# Editing an antibody against a Death-on-curing family protein

The starting design is an antibody Fv with a heavy chain (HC) and a light chain (LC). It sits against helices and loops of its target, a Death-on-curing family protein from Actinomyces.

Target: MTTDPSDKLFEFAVCYARTECSGSLISEHKLRSACGRPFQTFDGSLLHPTVVSQAAALLEGIVLAHAFDDGNKRTGWMTLIYFLACHRQTLRGISDAEGEEVVVSVVTHNLPLADFAGWIAQHLVPLTE

Starting design: VH: QVQLVESGGGVVQPGRSLRLSCAASGFTFSDYYMHWVRQAPGKGLEWVAVISSGGDNTYSVDSVKGRFTISRDNSKNTLFLQMNSLRAEDTAVYYCAKEDYLFIGVGGMDVWGQGTTVTVSS VL: QSVLTQPPSVSAAPGQKVTISCSGSSSNIGGSLVSWYQQLPGTAPKLLIYDNNKRPSGIPDRFSGSKSGTSTTLGITGLQTGDEADYYCGTLDLRTGYYVFGGGTKLTVL

The two are predicted to dock like this:
């Protein structure tokens, strides 16, 4: 049994990319590194101290890693949603076009990571029902 | 050795309250999400609630929302379930369970206590 | 009426193979990672399979898990009388945030 939460995110991303995006994993070490970003520490303290900042780092890591031959943006987005659901949270009031635009802005560096975290925080709500 | 021990169950009348406790040992309790799961006599498992490792984020099934409160005291390695306005359908064995991964609440539960019995009857 | 559907019972002789199915939806089994739990009579549940198909330390390889679409299957080979138990599938439902279990399957070893 593993206690490393990055392993759970890794398994989800691989499964999602394969089944929903027909994406094959082409770099295991890049994906593991991306999935580890939420939990990175420096001098014993989390580099990303909030669930929101962890979620932002996770999506950025996956979409920039290019660890799959296809589906990197979709996998990054859905792994973010999965991570939030693991904390019983979700994003509300976001159209498909808005979600795509924000991911593209992260990938192209037109949206700095801290501003992406702020955007997540603006839409973050507890899961309902 | 990882161990969870529930206590605080009993027989109560409808409308009354009980507080369950779960004593944890053998692992770093404050690093894990924790769950309560219940099982009515002769029935299957029903997930009840989860609490984040720091205790600041909680979530529960709709049937107990507003009546049950999950909480924790990390300095005492103890998980709690405050059960108010108890109903006959709350009659069950209540288990506490440890999340299998650090810091996230996936819901995979690798260690369970032995359970404590709550009976709600007139 | 559990969110995940399992057969109420299965049976087989010692040494045989049995499978236990579990059906859900795209928001739970289809979109999340599945666990299986064994509950021996009079005891607490025990984690048997996690992440769809992985075994915790101490679980023998005659227990296996698989997932396809919105369904998951627990396989048990080389059945032993000690395998007589209730078996539950479970997963996080991404729509509701609830952890959801199947209704349970009673395995009888004849």
């Amino acid at each position: 049994m593993t206690t490393d939460p990055s392993d759970k995110l890794f398994e989800f991303a691989v499964c999602y990319a394969r089944t929903e995006c027909s994406g094959s994993l082409i770099s295991e070490h890049k994906l593991r590194s991306a999935c580890g970003r939420p939990f990175q520490t420096f001098d014993g303290s989390l580099l990303h101290p909030t669930v929101v900042s962890q979620a932002a780092a996770l999506l950025e890591g996956i979409v920039l890693a290019h660890a799959f031959d296809d589906g990197n943006k979709r996998t990054g987005w859905m792994t973010l949603i999965y991570f939030l659901a693991c904390h019983r949270q979700t994003l509300r009031g976001i159209s498909d076009a808005e979600g795509e635009e924000v991911v593209v802005s992260v990938v192209t560096h037109n949206l700095p990571l801290a501003d992406f975290a702020g955007w997540i925080a603006q839409h973050l709500v507890p899961l309902t029902e | 050795q990882v161990q969870l021990v529930e206590s605080g169950g009993g027989v109560v009348q409808p409308g009354r309250s009980l507080r369950l406790s779960c004593a944890a040992s053998g692992f770093t309790f404050s690093d894990y999400y924790m769950h309560w799961v219940r099982q009515a006599p002769g029935k299957g498992l029903e997930w009840v609630a989860v609490i984040s490792s720091g205790g600041d984020n909680t979530y529960s099934v709709d049937s107990v929302k507003g009546r049950f409160t999950i909480s924790r005291d990390n300095s005492k390695n103890t998980l709690f379930l405050q059960m108010n306005s108890l109903r006959a359908e709350d009659t069950a064995v209540y288990y506490c369970a440890k999340e299998d991964y650090l810091f996230i609440g996936v819901g995979g539960m690798d260690v369970w206590g032995q359970g404590t019995t709550v009976t709600v009857s007139s | 009426q559990s969110v995940l559907t399992q057969p109420p019972s299965v049976s087989a002789a010692p040494g045989q193979k049995v499978t236990i199915s579990c059906s859900g939806s795209s928001s739970n089994i289809g979109g999340s990672l599945v666990s299986w739990y064994q509950q021996l009579p009079g005891t607490a549940p025990k984690l048997l399979i996690y992440d769809n198909n992985k075994r915790p330390s101490g679980i023998p390889d005659r227990f296996s898990g698989s997932k396809s679409g919105t369904s998951t299957t627990l396989g048990i080979t080389g059945l032993q009388t000690g395998d007589e138990a209730d078996y539950y599938c479970g997963t996080l439902d991404l729509r509701t945030g609830y952890y959801v279990f199947g209704g349970g399957t009673k395995l009888t070893v004849l």

Numbering is sequential along each chain, and residues without an HC or LC label belong to the target. The third HC loop reaches from the target's N-terminus to Cys86 and Arg88, while HC Tyr33 meets His87. LC Asp51 and LC Lys54 form salt bridges with Lys8 and Glu11, respectively. All structures and binding changes here are computed, not measured.

## Step 1: HC Phe103 to His, LC Gly97 to Leu

Q: What is the predicted effect of these edits on binding?

A: Positive, and strongly so. LC Leu97 keeps glycine's backbone hydrogen bond to Arg88 and adds a side chain that lies against Ala85, Arg88, Gln89 and Leu127. HC residue 103 only grazes the target in either form, and HC Tyr59 loses a hydrogen bond to Leu127. The added packing is the likelier cause, though neither edit is tested alone. This variant becomes the current lead.

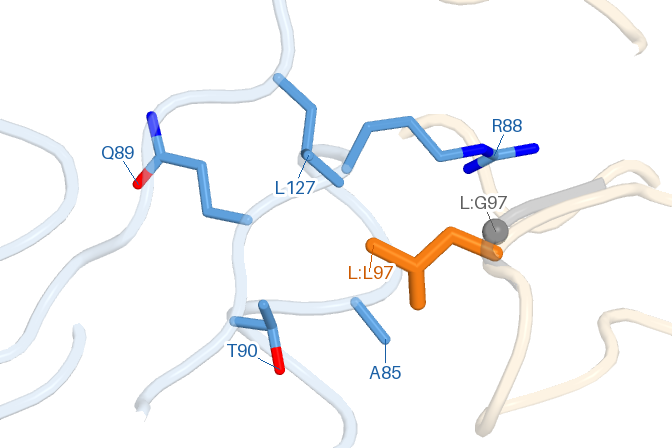
LC Gly97 to Leu beside Ala85, Arg88, Gln89, Thr90 and Leu127, with the old residue gray, the new orange and the target blue. The close-ups each come from a single predicted structure, whose polar contacts are dashed; the text follows the consensus of the predictions, so the two can differ.

## Step 2: HC Asp100 to Glu

Q: Does this edit weaken or strengthen the modelled association?

A: It does neither. The aspartate skims Thr2 and Thr3, whereas the longer glutamate reaches Met1 with the same charge. HC Val106 loses contact with Tyr82. The current lead stays.

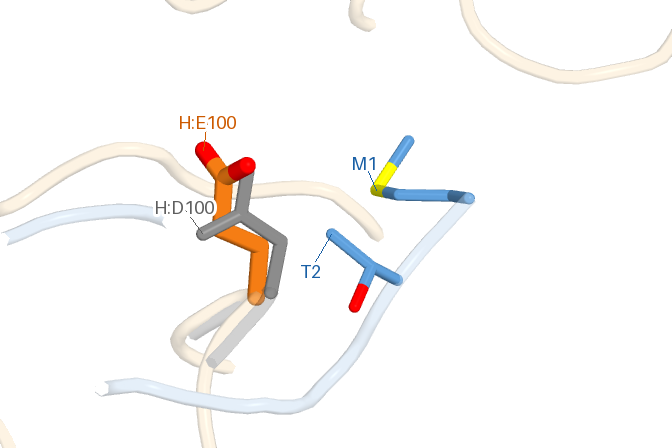
HC Asp100 to Glu near Met1 and Thr2.

## Step 3: HC Asp100 to Glu, LC Ser32 to Thr

Q: This variant and the current lead are predicted to bind about equally: true or false?

A: False; the variant is expected to bind better. LC Ser32 only brushes Phe12 and Tyr82, while threonine, with its extra methyl group, rests against Tyr82. HC Glu100 hardly reaches Thr3. Since the glutamate alone is neutral, the threonine probably supplies the gain. Both edits carry forward.

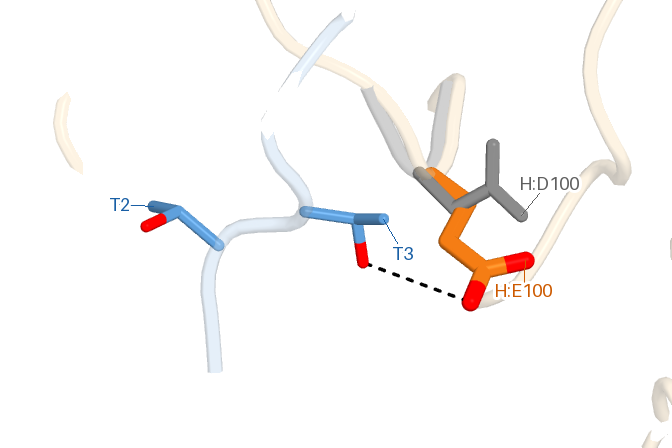
HC Asp100 to Glu near Thr2 and Thr3.

## Step 4: HC Tyr32 to Phe, HC Gly105 to Val

Q: What do these edits do to predicted binding?

A: They weaken it greatly, and no reliable pose emerges. In the current lead, HC Tyr32 has no steady target contact, but the HC Gly105 backbone hydrogen-bonds to Cys86 and Arg88. A branched valine may hinder that close approach. Both edits are dropped.

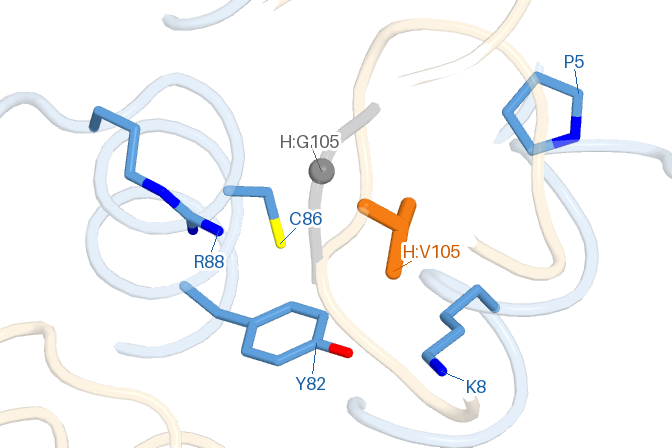
HC Gly105 to Val with Pro5, Lys8, Tyr82, Cys86 and Arg88.

## Step 5: HC Tyr33 to Val, HC Gly105 to Phe

Q: Would the antibody bind better or worse after these edits?

A: Far worse, by prediction, with its placement uncertain. Valine lacks the ring and hydroxyl that HC Tyr33 offers His87, and phenylalanine puts bulk where HC Gly105 meets the Cys86 backbone. Either could be responsible, and neither is kept.

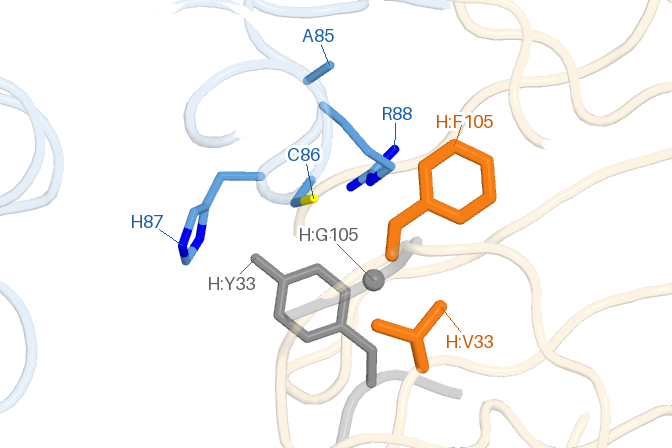
HC Tyr33 to Val and HC Gly105 to Phe with Ala85, Cys86, His87 and Arg88.

## Step 6: HC Gly105 to Glu, LC Asp51 to Gln

Q: I need a binder at least as good as the current lead. Does this variant clear that bar?

A: No, it is predicted to fall far short and is set aside. It adds size and charge at HC position 105 and removes the LC charge that pairs with Lys8. Without a trustworthy model of the complex, the cause remains open.

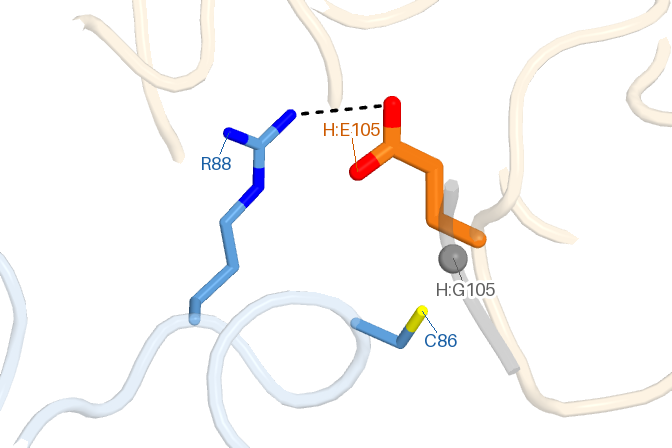
HC Gly105 to Glu with Cys86 and Arg88.

## Step 7: HC Ile104 to Thr, LC Leu97 to Gly

Q: How do these edits affect computed binding?

A: Negatively, by a wide margin, leaving no dependable pose. HC Ile104 lies against Pro5, Lys8 and Cys86, where a smaller, polar threonine may fit poorly. LC Gly97 gives up the side chain covering Ala85 and Arg88 to Thr90. The starting design does dock with that glycine, so the reversal may not explain everything. The current lead stands.

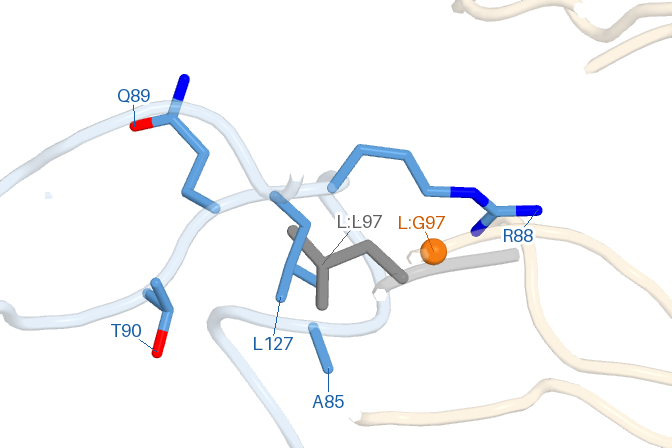
LC Leu97 to Gly with Ala85, Arg88, Gln89, Thr90 and Leu127.

## Step 8: LC Leu33 to Tyr

Q: Does this edit weaken or strengthen the predicted association?

A: It weakens it sharply and is discarded. The leucine nestles among Lys8, Glu11, Phe12 and Cys15. Tyrosine hydrogen-bonds to the Lys8 and Phe12 backbone and reaches Tyr82, but leaves Cys15. LC Lys54 stops packing against Glu11, and LC Asp51 ends up near that like charge. The larger ring seems to disturb its neighbours more than its hydrogen bonds repay.

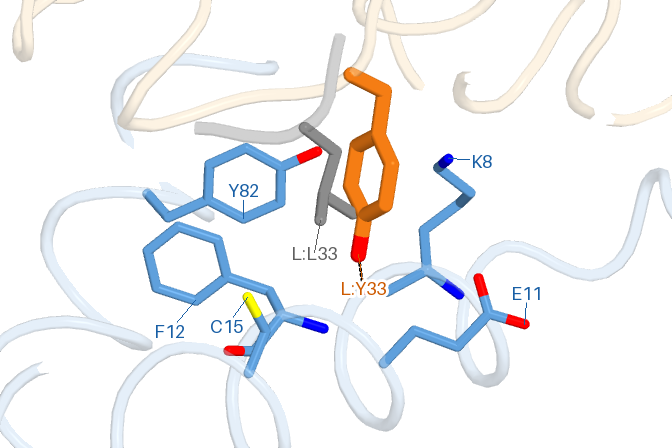
LC Leu33 to Tyr among Lys8, Glu11, Phe12, Cys15 and Tyr82.

## Step 9: HC Tyr101 to Glu, LC Asp51 to Glu

Q: This variant matches the current lead in modelled binding: true or false?

A: False; it is predicted to bind worse. HC Glu101 keeps tyrosine's contacts with Pro5 and Lys8 but loses Thr3 and Asp4, and HC Leu102 loses its backbone hydrogen bond to Thr3. LC Glu51 still pairs with Lys8 but approaches the negative Glu11. A new salt bridge from HC Glu100 to Lys8 apparently cannot compensate. Neither edit is kept.

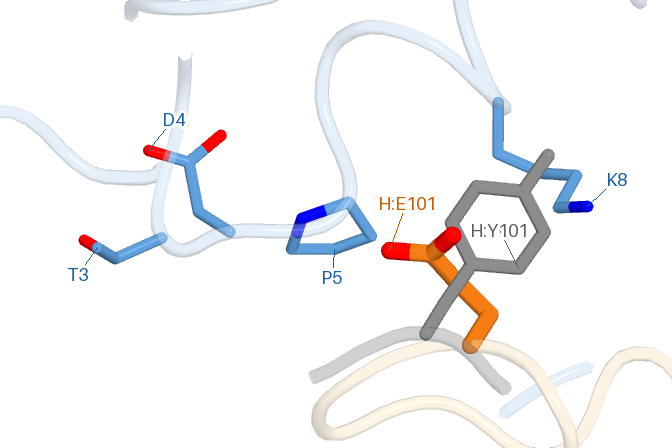
HC Tyr101 to Glu beside Thr3, Asp4, Pro5 and Lys8.

## Step 10: HC Val106 to Arg

Q: What does this edit do to computed binding?

A: It weakens it severely, and the antibody cannot be placed with confidence. The valine sits against Lys8 and Cys86, so a long, positive arginine probably brings crowding and repulsion from Lys8. The current lead is unchanged.

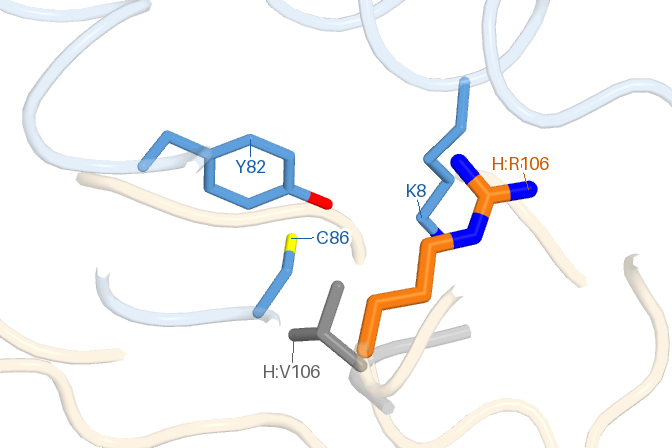
HC Val106 to Arg, laid onto the earlier design's pose, with Lys8, Tyr82 and Cys86.

## Step 11: HC Tyr33 to Leu

Q: Would binding be better or worse after this edit?

A: Much worse, the prediction says. Tyrosine both leans on His87 and hydrogen-bonds to it, whereas leucine merely grazes Cys86. HC Asn57 also loses its hydrogen bond to the His87 backbone. Hydrophobic bulk alone appears insufficient here, and the tyrosine stays.

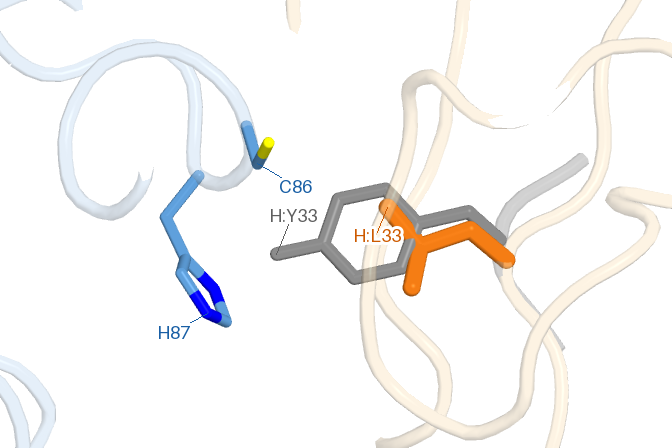
HC Tyr33 to Leu near Cys86 and His87.

## Step 12: HC Val106 to Ala

Q: I need predicted binding at least equal to the current lead's. Does this variant deliver?

A: Yes, and it surpasses it. Alanine keeps valine's contact with Lys8 and gives up Cys86, while LC Asp51 regains packing against Lys8. A smaller side chain may let that lysine settle more comfortably, consistent with the arginine result. This variant becomes the current lead.

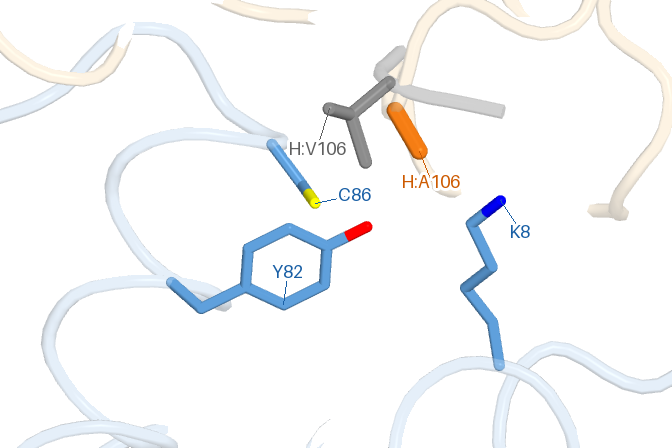
HC Val106 to Ala with Lys8, Tyr82 and Cys86.

## Step 13: HC Tyr32 to His, HC Gly105 to Gln

Q: What is the expected effect on binding?

A: Negative, heavily so. HC Gln105 still hydrogen-bonds to Cys86 and Arg88, and HC residue 32 loses only a faint touch on Thr3. However, HC Tyr33 leaves His87 for Arg88. A side chain at HC position 105 may displace its neighbours even when its own bonds survive. Both edits are dropped.

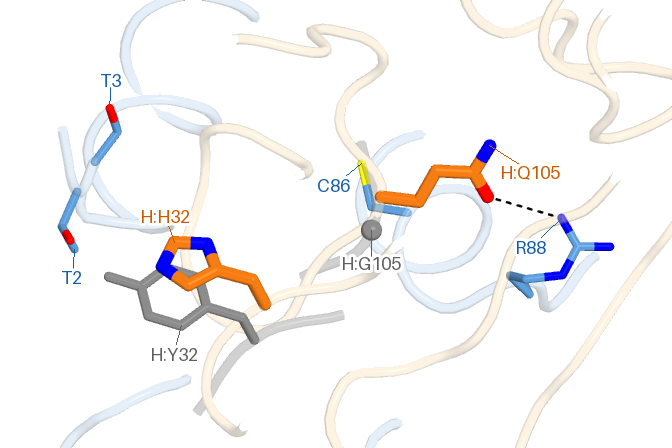
HC Tyr32 to His and HC Gly105 to Gln with Thr2, Thr3, Cys86 and Arg88.

## Step 14: HC Tyr101 to Val, LC Asp51 to Asn

Q: Do these edits weaken or strengthen the computed association?

A: They do neither. HC Val101 retains Thr3, Pro5 and Lys8 but loses Thr2 and Asp4. LC Asn51 replaces the Lys8 salt bridge with a hydrogen bond. New hydrogen bonds from HC Tyr32 to Thr2 and HC Glu100 to Thr3 may offset the losses. The current lead stays.

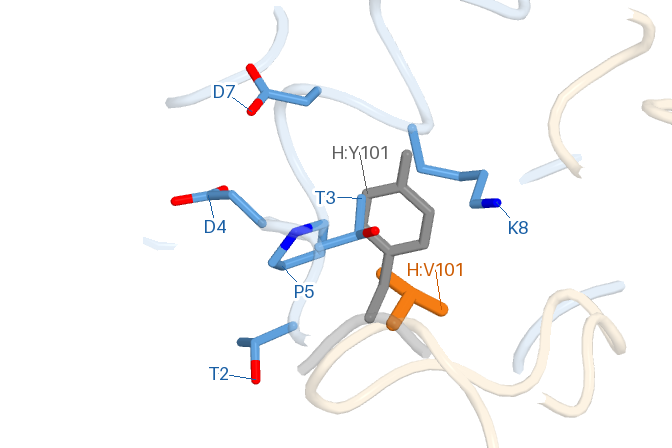
HC Tyr101 to Val beside Thr2, Thr3, Asp4, Pro5, Asp7 and Lys8.

## Step 15: HC Tyr59 to Phe

Q: This variant and the current lead bind about equally in the model: true or false?

A: True. Either ring rests against Arg88 and Leu127, suggesting that the hydroxyl is dispensable. The edit is not carried forward.

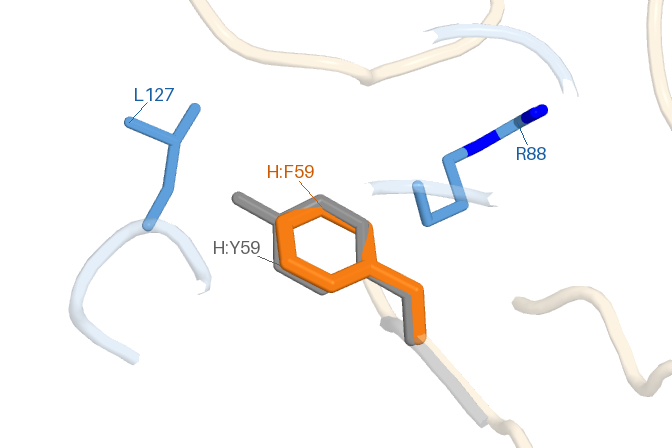
HC Tyr59 to Phe beside Arg88 and Leu127.

## The final design

The best design comes from step 12 and is predicted to bind far better than the start, with a confidently modelled interface. It carries HC Asp100 to Glu, HC Phe103 to His, HC Val106 to Ala, LC Ser32 to Thr and LC Gly97 to Leu.

Final design: VH: QVQLVESGGGVVQPGRSLRLSCAASGFTFSDYYMHWVRQAPGKGLEWVAVISSGGDNTYSVDSVKGRFTISRDNSKNTLFLQMNSLRAEDTAVYYCAKEEYLHIGAGGMDVWGQGTTVTVSS VL: QSVLTQPPSVSAAPGQKVTISCSGSSSNIGGTLVSWYQQLPGTAPKLLIYDNNKRPSGIPDRFSGSKSGTSTTLGITGLQTGDEADYYCGTLDLRTLYYVFGGGTKLTVL

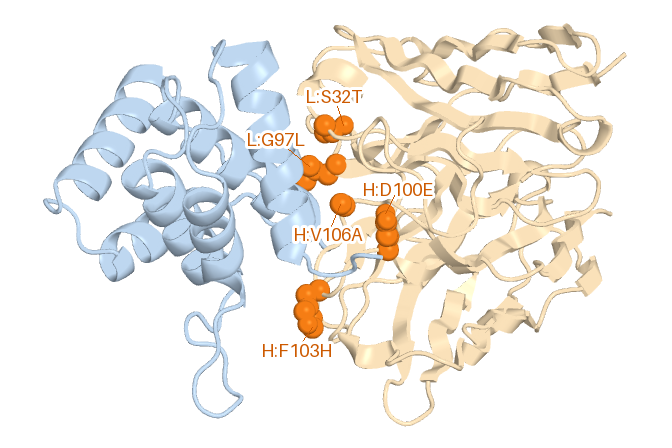
The final complex, with the target pale blue, the antibody pale orange and side chains that differ from the start as orange spheres.

## What this target wants

Along the target's Ala85 to Thr90 stretch, the predictions favor leucine at LC 97 for packing, tyrosine at HC 33 for His87, and glycine at HC 105 for a close backbone approach. Every replacement of that glycine fares badly, though each comes with another edit. Nearby, threonine at LC 32 suits Tyr82, and HC 59 accepts tyrosine or phenylalanine.

Around Pro5, Lys8 and Glu11, they favor nonpolar side chains of fitting size: alanine at HC 106, leucine at LC 33 and probably isoleucine at HC 104. Paired edits suggest an uncharged packing residue at HC 101 and a short polar partner for Lys8 at LC 51. They disfavor arginine at HC 106, tyrosine at LC 33 and, more tentatively, negative charge brought close to Glu11.